Interviewer: A phenylalanine sits in a loop of our target, a DUF306 domain-containing protein from Bacteroidota, with an arginine right beside it. Facing them is a helical minibinder of 66 residues.

The target sequence is: MRKHLTLIAAGILLFANSCNTVQNTNNNNNNTSQQNTMPENTVLGKKWKLIELNGKPVADKVNGKEPYLKLLKQDKEYRYEASGGCNGIGGNLKLTGFRVQFAQGMSTMMACEDMSIEQGLSKALIAADNYTVSKEGDVLSINKARMAPLARFRAVAE

The starting binder is: DEEMRQEMREYLREAAPYARENIGEHAEEFLRRFRRAARKHRFKDFEAYQRLFIEMFEEFEEELAQ

Folding the sequences together gives this model.
């Protein structure tokens, strides 16, 4: 290869001295390509209580239920589960560094007295393209580009 | 404070490989620009640090794509 080893001539010989050593070099790359190294684990596996939607506070309960988001990792794939206080929704998630994409998901089909939080949350998730977290790791903001957060969540115990 | 500086260092340590994966050979120039900007900035909170990184990274990607 062009990297280092000059001696490969018998013919490989003209190689090593041109900074081309190695086997070590190319083979090392195999093991590092499988994972994103952003700290996604700070947002995964927690229950995120919805506290703000489109800049407005959300009640602790909507239709008697706590609205929430969960971000989950299954093997090498990400998924989400959410509720805006009526139906549960879940779907595929792409989570790469600070970027996030919520795929259109599947939901139950109940009718509840207040559907506004569920509809707003669903729209916010689909629109989002990035996230940020508080220093303490207990507030999650779901954002689109540089706009004000579409939704904000606080980590709670399950 | 020192706790926030620690979080910023950890964020950047994790974000640098992400930059290399996404913009390849240009990542070191981007990271140099970001470190310089961050050193001159007084962040209100950790989310502001993250927003600066994201903003600068996306602007840098647009510059490369032209």
């Amino acid at each position: 290869m062009r990297k280092h080893l000059t001696l490969i001539a018998a013919g490989i010989l003209l190689f090593a001295n041109s900074c081309n050593t190695v086997q070590n070099t190319n083979n090392n790359n195999n093991n590092t390509s499988q994972q994103n190294t952003m700290p996604e684990n700070t947002v995964l596996g927690k229950k995120w209580k919805l506290i703000e939607l489109n800049g407005k506070p959300v009640a602790d309960k909507v239709n008697g239920k706590e609205p929430y988001l969960k971000l989950l990792k299954q093997d090498k794939e990400y998924r989400y589960e959410a509720s805006g206080g009526c139906n549960g929704i879940g779907g595929n998630l792409k989570l790469t560094g600070f970027r996030v994409q919520f795929a259109q998901g599947m939901s139950t089909m109940m009718a509840c007295e207040d559907m506004s939080i569920e509809q707003g949350l669903s729209k916010a998730l689909i629109a989002a393209d990035n996230y940020t977290v508080s220093k303490e790791g207990d507030v999650l903001s779901i954002n689109k580009a540089r706009m004000a957060p579409l939704a904000r969540f606080r980590a709670v115990a399950e | 404070d020192e706790e926030m500086r620690q979080e910023m260092r950890e964020y950047l340590r994790e974000a640098a490989p992400y930059a290399r994966e996404n913009i390849g050979e240009h990542a070191e120039e981007f990271l140099r620009r970001f470190r310089r900007a961050a050193r001159k900035h007084r962040f209100k909170d950790f989310e502001a640090y993250q927003r600066l990184f994201i903003e600068m990274f996306e602007e840098f990607e647009e510059e490369l794509a032209q």

How do they meet?

Designer: Every structure and binding outcome here is predicted, and none is measured. Your two residues are the target's F98 and R99. The binder lays its first and third helices across their loop, with Y18, F53, I54 and F57 around F98. Its glutamates pair with the target's R99, R146 and R152.

Interviewer: What happens in the binder mutant with Q50H and E55K, both in the third helix?

Designer: Q50 rests against target T132 and hydrogen-bonds to the backbone of V133, while E55 forms a salt bridge with target R146. The mutant is expected to be a far weaker binder, with no reliable placement on the target. Histidine may miss the backbone bond and lysine may repel R146, but their effects can't be separated here.

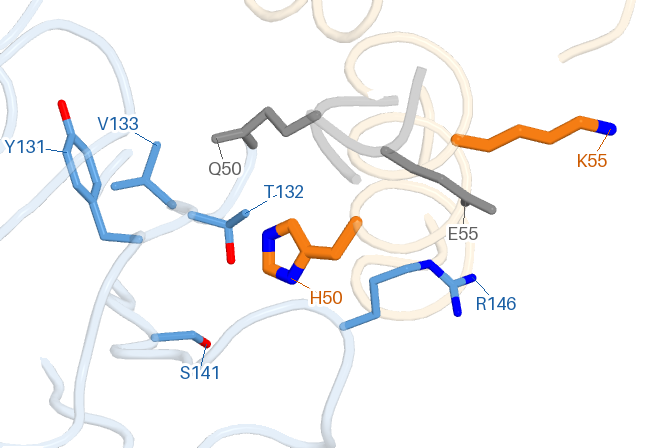
Binder substitutions Q50H and E55K, with old side chains in gray, new ones in orange, and target residues including T132, V133 and R146 in blue. Here and below, any dashes link polar atoms that lie close in one sampled model; a bond that most other predictions lack is treated as absent in the text.

Interviewer: And Y18F, in the first helix?

Designer: Y18 lies against target T96, G97 and F98 and hydrogen-bonds to R99. The mutant comes out ahead in the prediction and becomes the best design so far. F18 gives up the hydrogen bond, keeps the other contacts and adds target M38. The binder also shifts, letting its E58 pair with R99. Losing the hydroxyl may allow the ring to settle more comfortably on the loop.

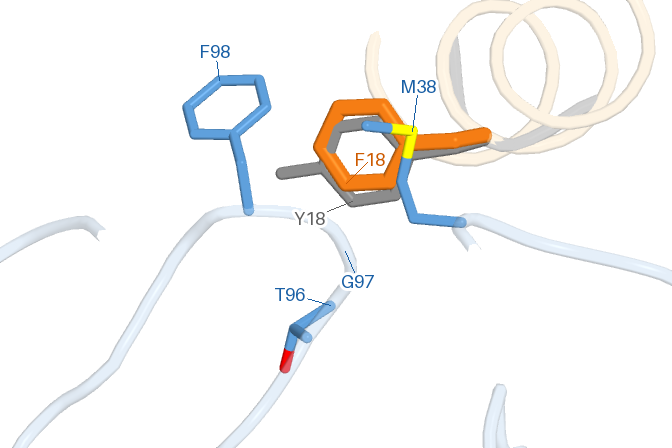
Binder substitution Y18F beside target M38, T96, G97 and F98.

Interviewer: What does E58S do in the third helix?

Designer: E58 now touches target F98 as well as pairing with R99. With serine, computed binding goes down sharply, and no dependable complex emerges. Serine is short and a relatively poor helix former, so it may provide too little surface or too little support for the helix.

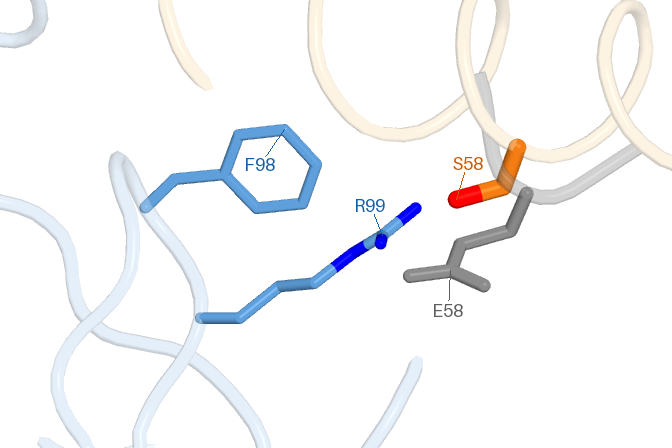
Binder substitution E58S with target F98 and R99.

Interviewer: How about E55R, a turn away?

Designer: It replaces the glutamate that leans on target R146 and pairs with its charge. This is a much poorer predicted binder, without a convincing bound arrangement. The likely cause is that an attraction becomes a repulsion between arginines.

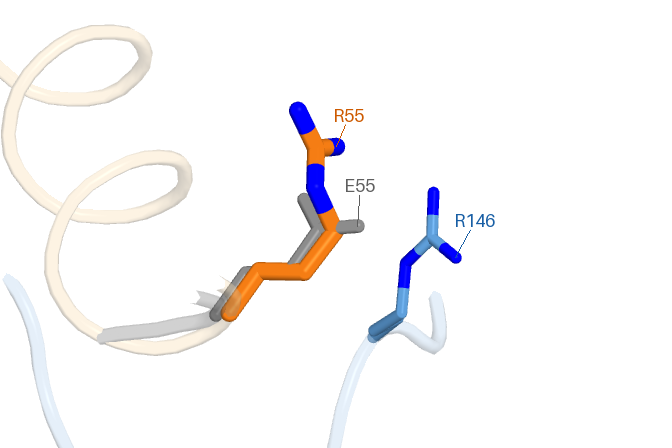
Binder substitution E55R with target R146.

Interviewer: Suppose E3D and E59D shorten two glutamates together.

Designer: E3, in the first helix, only grazes target K135, and E59, in the third, has no lasting contact. Computed binding goes up, and both substitutions are carried forward. D3 still just brushes K135, but D59 forms a salt bridge with target R146, and binder E47 regains contact with target S134. The new bridge is a plausible explanation, though this pair doesn't isolate it.

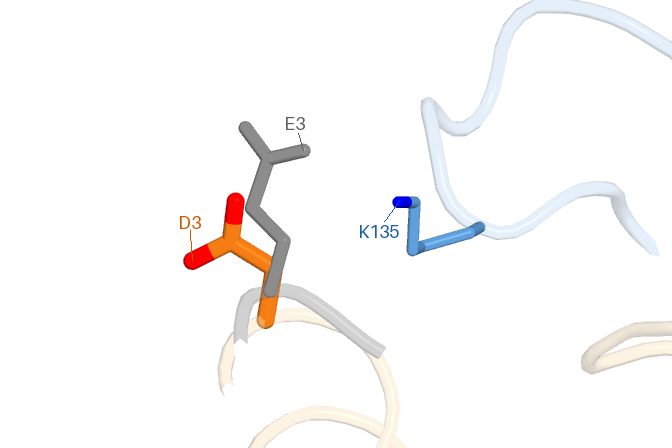
Binder substitution E3D near target K135.

Interviewer: What about N22E in the first helix?

Designer: N22 hydrogen-bonds to target R99. The substitution is predicted to be harmless but no real help, so asparagine stays. E22 makes a salt bridge with the same arginine as the binder repositions. Perhaps the added attraction is offset by the cost of drawing a charge out of water.

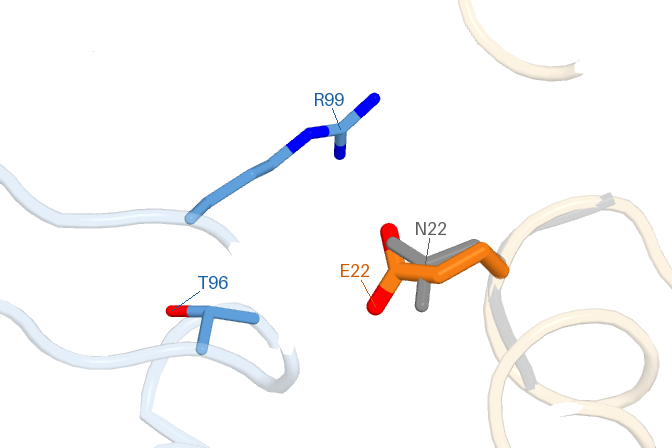
Binder substitution N22E beside target T96 and R99.

Interviewer: And E61D, toward the end of the third helix?

Designer: E61 has a salt bridge with target R99. The mutant comes out far behind in the prediction and finds no trustworthy position. Aspartate keeps the charge but is one methylene shorter, which suggests that reach matters here.

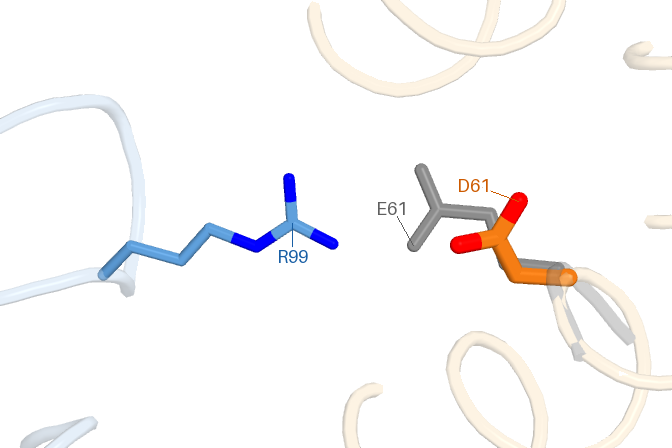
Binder substitution E61D with target R99.

Interviewer: What happens with A15M in the first helix?

Designer: A15 makes no consistent contact with the target. The mutant is expected to be a much stronger binder and is now the best design so far. Methionine reaches target P39, G97 and F98, while the binder shifts and its E47 loses contact with target T132. The long, flexible side chain probably fills space that alanine leaves empty, burying more nonpolar surface.

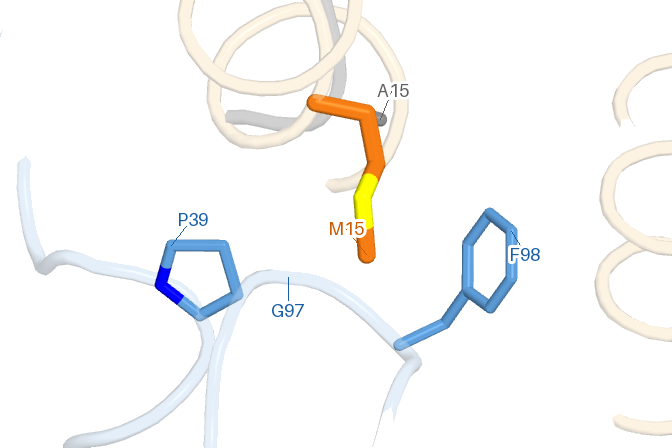
Binder substitution A15M with target P39, G97 and F98.

Interviewer: Back at binder position 58, how does E58L fare?

Designer: The glutamate is still paired with target R99. Leucine is predicted to be helpful and is kept. It only skims target R99, A145 and R146, but the binder moves and its E62 gains a salt bridge with R146. So the E58 bridge is dispensable, at least in this background. Leucine and glutamate both favor helices more than serine does, which could reconcile this result with E58S.

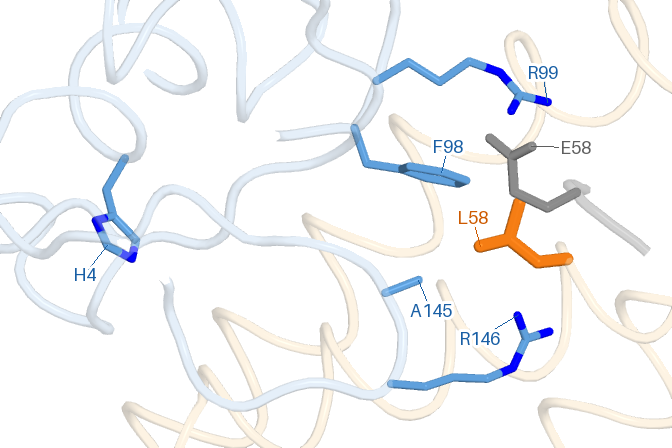
Binder substitution E58L among target F98, R99, A145 and R146.

Interviewer: What if Q50F and F57W enlarge two side chains on the third helix?

Designer: Q50 meets target T132 and the V133 backbone, and F57 sits against target F98. Computed binding goes down steeply, leaving no credible bound structure. Phenylalanine cannot make glutamine's side-chain hydrogen bond, and tryptophan may crowd F98. Either or both could be responsible.

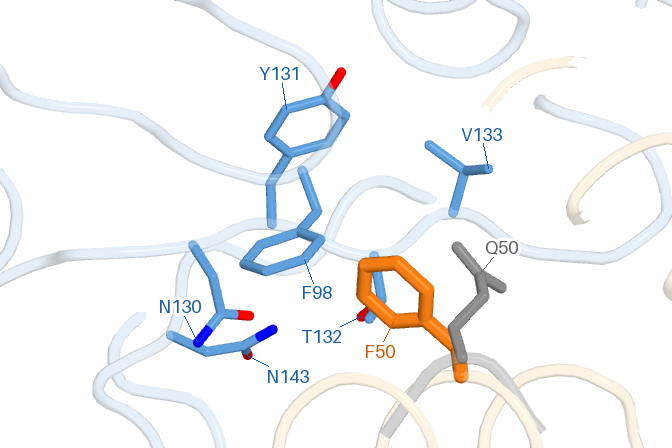
Binder substitution Q50F near target F98, N130, T132 and V133.

Interviewer: And D3E, which restores the starting residue?

Designer: D3 has only a glancing contact with target K135. Computed binding is essentially unchanged, and D3 stays. The binder shifts, but glutamate touches K135 just as lightly. This indifference suggests that E59D supplies the gain in the earlier pair.

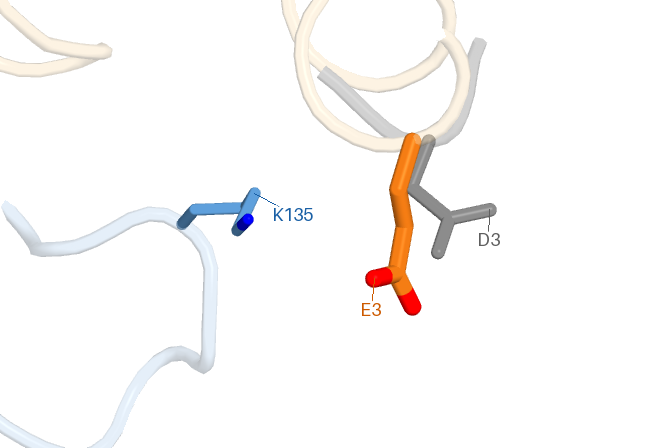
Binder substitution D3E near target K135.

Interviewer: How do E7F and M15V work together on the first helix?

Designer: E7 forms a salt bridge with target K3 and lies along K135, while M15 covers target P39, G97 and F98. The pair is predicted to be very harmful. In the shifted complex, F7 still meets K135 but loses the bridge, and V15 scarcely reaches P39 and F98. Both the lost charge and the lost reach may contribute.

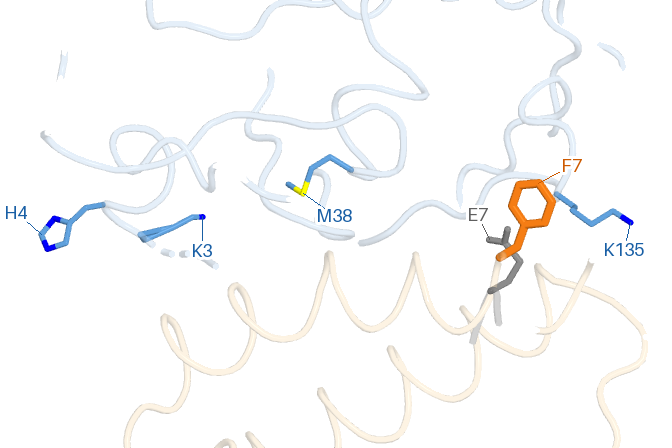
Binder substitution E7F with target K3, H4, M38 and K135.

Interviewer: What about F46L, early in the third helix?

Designer: F46 rests on target K135. The mutant is a poorer predicted binder, so phenylalanine stays. Leucine keeps that contact, but the binder moves: its D1 loses a salt bridge with K135, although its E47 regains target T132. A flat ring may hold the lysine's long side chain in place better.

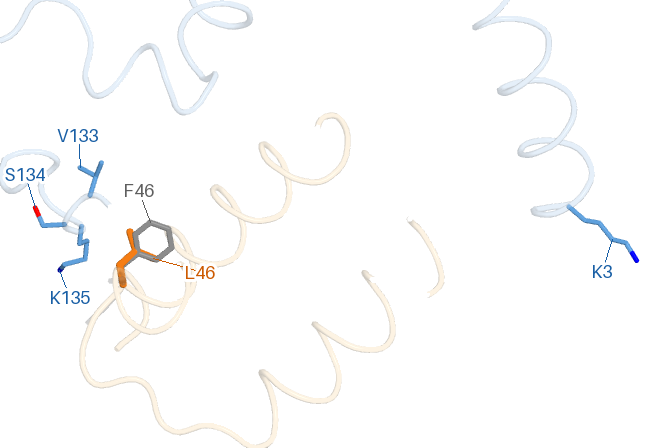
Binder substitution F46L beside target V133, S134 and K135.

Interviewer: And F57I, farther along that helix?

Designer: F57 contacts target F98. Isoleucine comes out behind in the prediction. It also touches F98, but the binder shifts and its F18 loses contact with target F98 and R99. The ring at 57 seems to help seat the neighboring helix on the loop too.

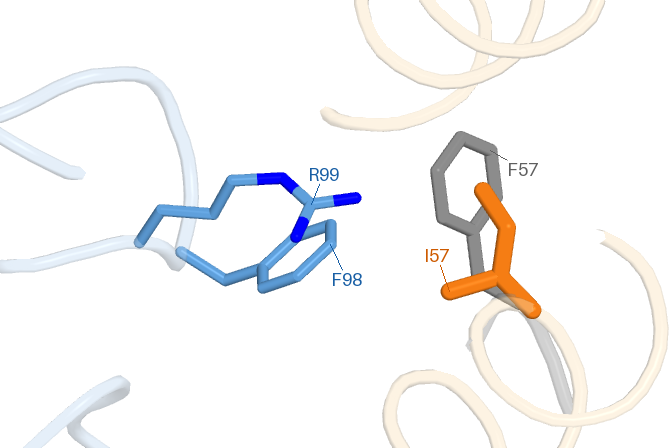
Binder substitution F57I with target F98 and R99.

Interviewer: What comes of combining E14D and M15A?

Designer: E14 lies against target T37 and M38, next to M15 on the target's P39, G97 and F98. This mutant is expected to be a far weaker binder. D14 keeps its neighbors, whereas A15 merely brushes M38. As the binder moves, its D1 and F18 lose target K135 and R99 respectively, and its E47 recovers target T132. Given the A15M result, removing methionine probably explains much of the drop, though E14D may add to it.

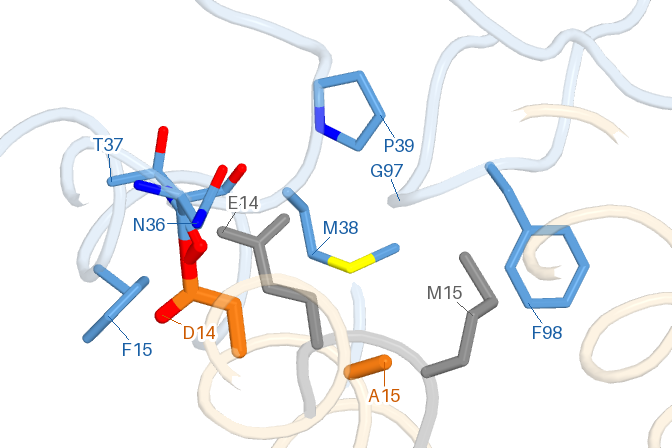
Binder substitutions E14D and M15A near target T37, M38, P39 and F98.

Interviewer: How does E61Q do?

Designer: It changes the glutamate paired with target R99 into a neutral amide. Computed binding goes down a long way, and the binder has no well-defined placement. Glutamine keeps the length without the charge, and aspartate keeps the charge without the length, so this position appears to need both.

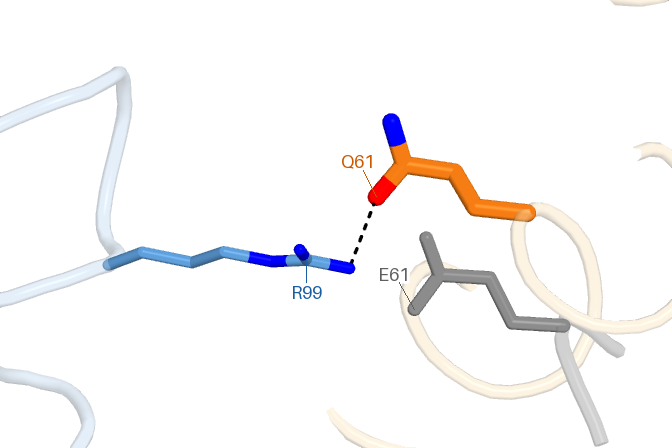
Binder substitution E61Q with target R99.

Interviewer: What about E10Y together with Q50S?

Designer: E10, in the first helix, hardly meets target H4, while Q50 touches target T132 and bonds to the V133 backbone. The result is a far poorer predicted binder, with no reliable complex to inspect. Serine may be too short for the backbone bond, but an effect of the tyrosine can't be excluded.

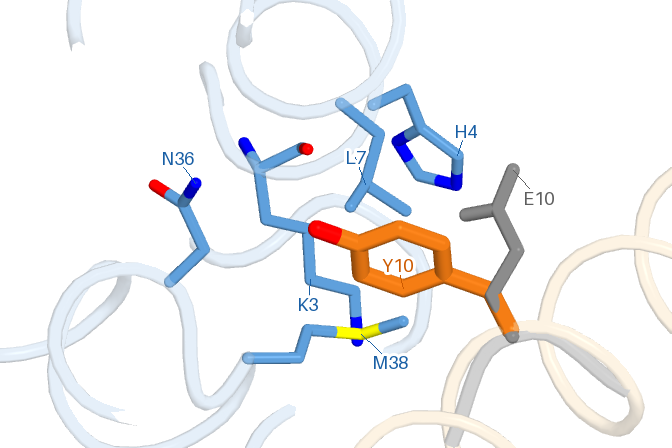
Binder substitution E10Y near target K3, H4, L7 and M38.

Interviewer: And E47K in the third helix?

Designer: E47 lies against target V133 and S134 and forms a salt bridge with R152. Lysine is predicted to be severely harmful, and the bound position becomes uncertain. It presumably breaks the bridge and sets a positive charge against the arginine.

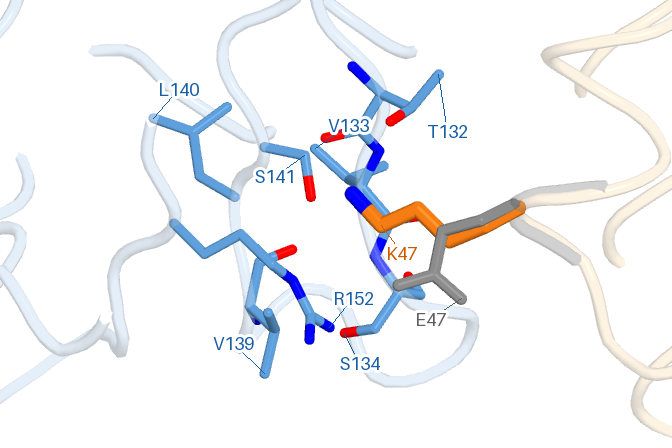
Binder substitution E47K with target V133, S134 and R152.

Interviewer: What does I54H do in the middle of that helix?

Designer: I54 nestles against target F98 and N130. The mutant comes out far behind in the prediction. Histidine still touches F98 and even hydrogen-bonds to N130, but the binder shifts. Its D45 and L58 gain contacts with target K135 and R146 respectively, while its D1 and E7 lose K135 and its M15 loses target P39. A polar ring probably fits this spot less well than isoleucine, at a cost the new bond can't repay.

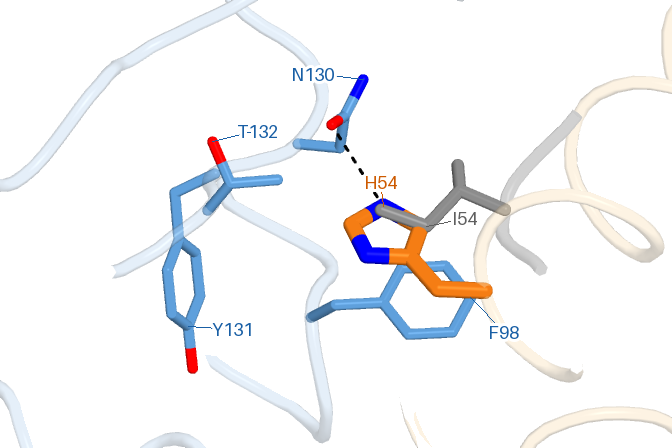
Binder substitution I54H beside target F98, N130, Y131 and T132.

Interviewer: Which design ranks best overall?

Designer: The one carrying E3D, A15M, Y18F, E58L and E59D. It is expected to be a much stronger binder than the start, and its interface is predicted with confidence.

Its sequence is: DEDMRQEMREYLREMAPFARENIGEHAEEFLRRFRRAARKHRFKDFEAYQRLFIEMFLDFEEELAQ

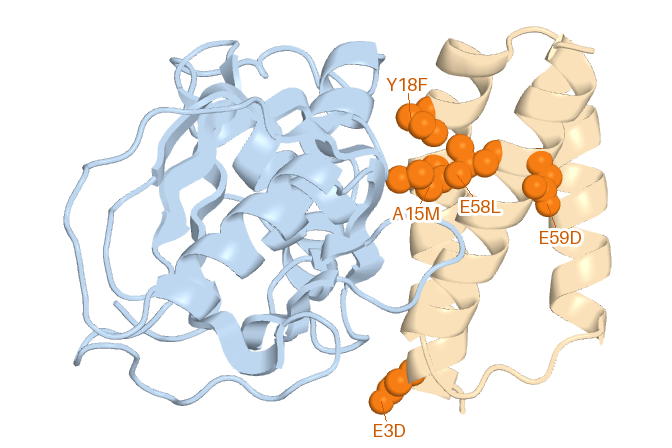
The whole final complex, with the target in pale blue, the binder in pale orange and the side chains that differ from the start as orange spheres.

Interviewer: So what does this target want from a binder?

Designer: The predictions favor a nonpolar cluster around target F98, built from binder M15, F18, F53, I54 and F57. They prefer a long side chain at 15, a ring without a hydroxyl at 18, isoleucine over histidine at 54 and phenylalanine over isoleucine at 57. At the cluster's edge, leucine suits 58 despite little direct contact.

Around that, they favor acids facing the target's arginines: binder E61 for R99, E47 for R152, and E55, D59 and E62 near R146. Binder F46 is preferred to leucine against target K135. Binder Q50 looks worth keeping for its backbone hydrogen bond, though every substitution there comes with another. Binder positions 3 and 22 tolerate the polar alternatives tried.

The changes to avoid, by these predictions, are positive charges at binder 47 or 55, a shorter or neutral residue at 61, serine at 58, and small or polar replacements in the cluster. An added hydrogen bond or salt bridge does not by itself make a better predicted binder, so judge each by what happens to the rest of the interface.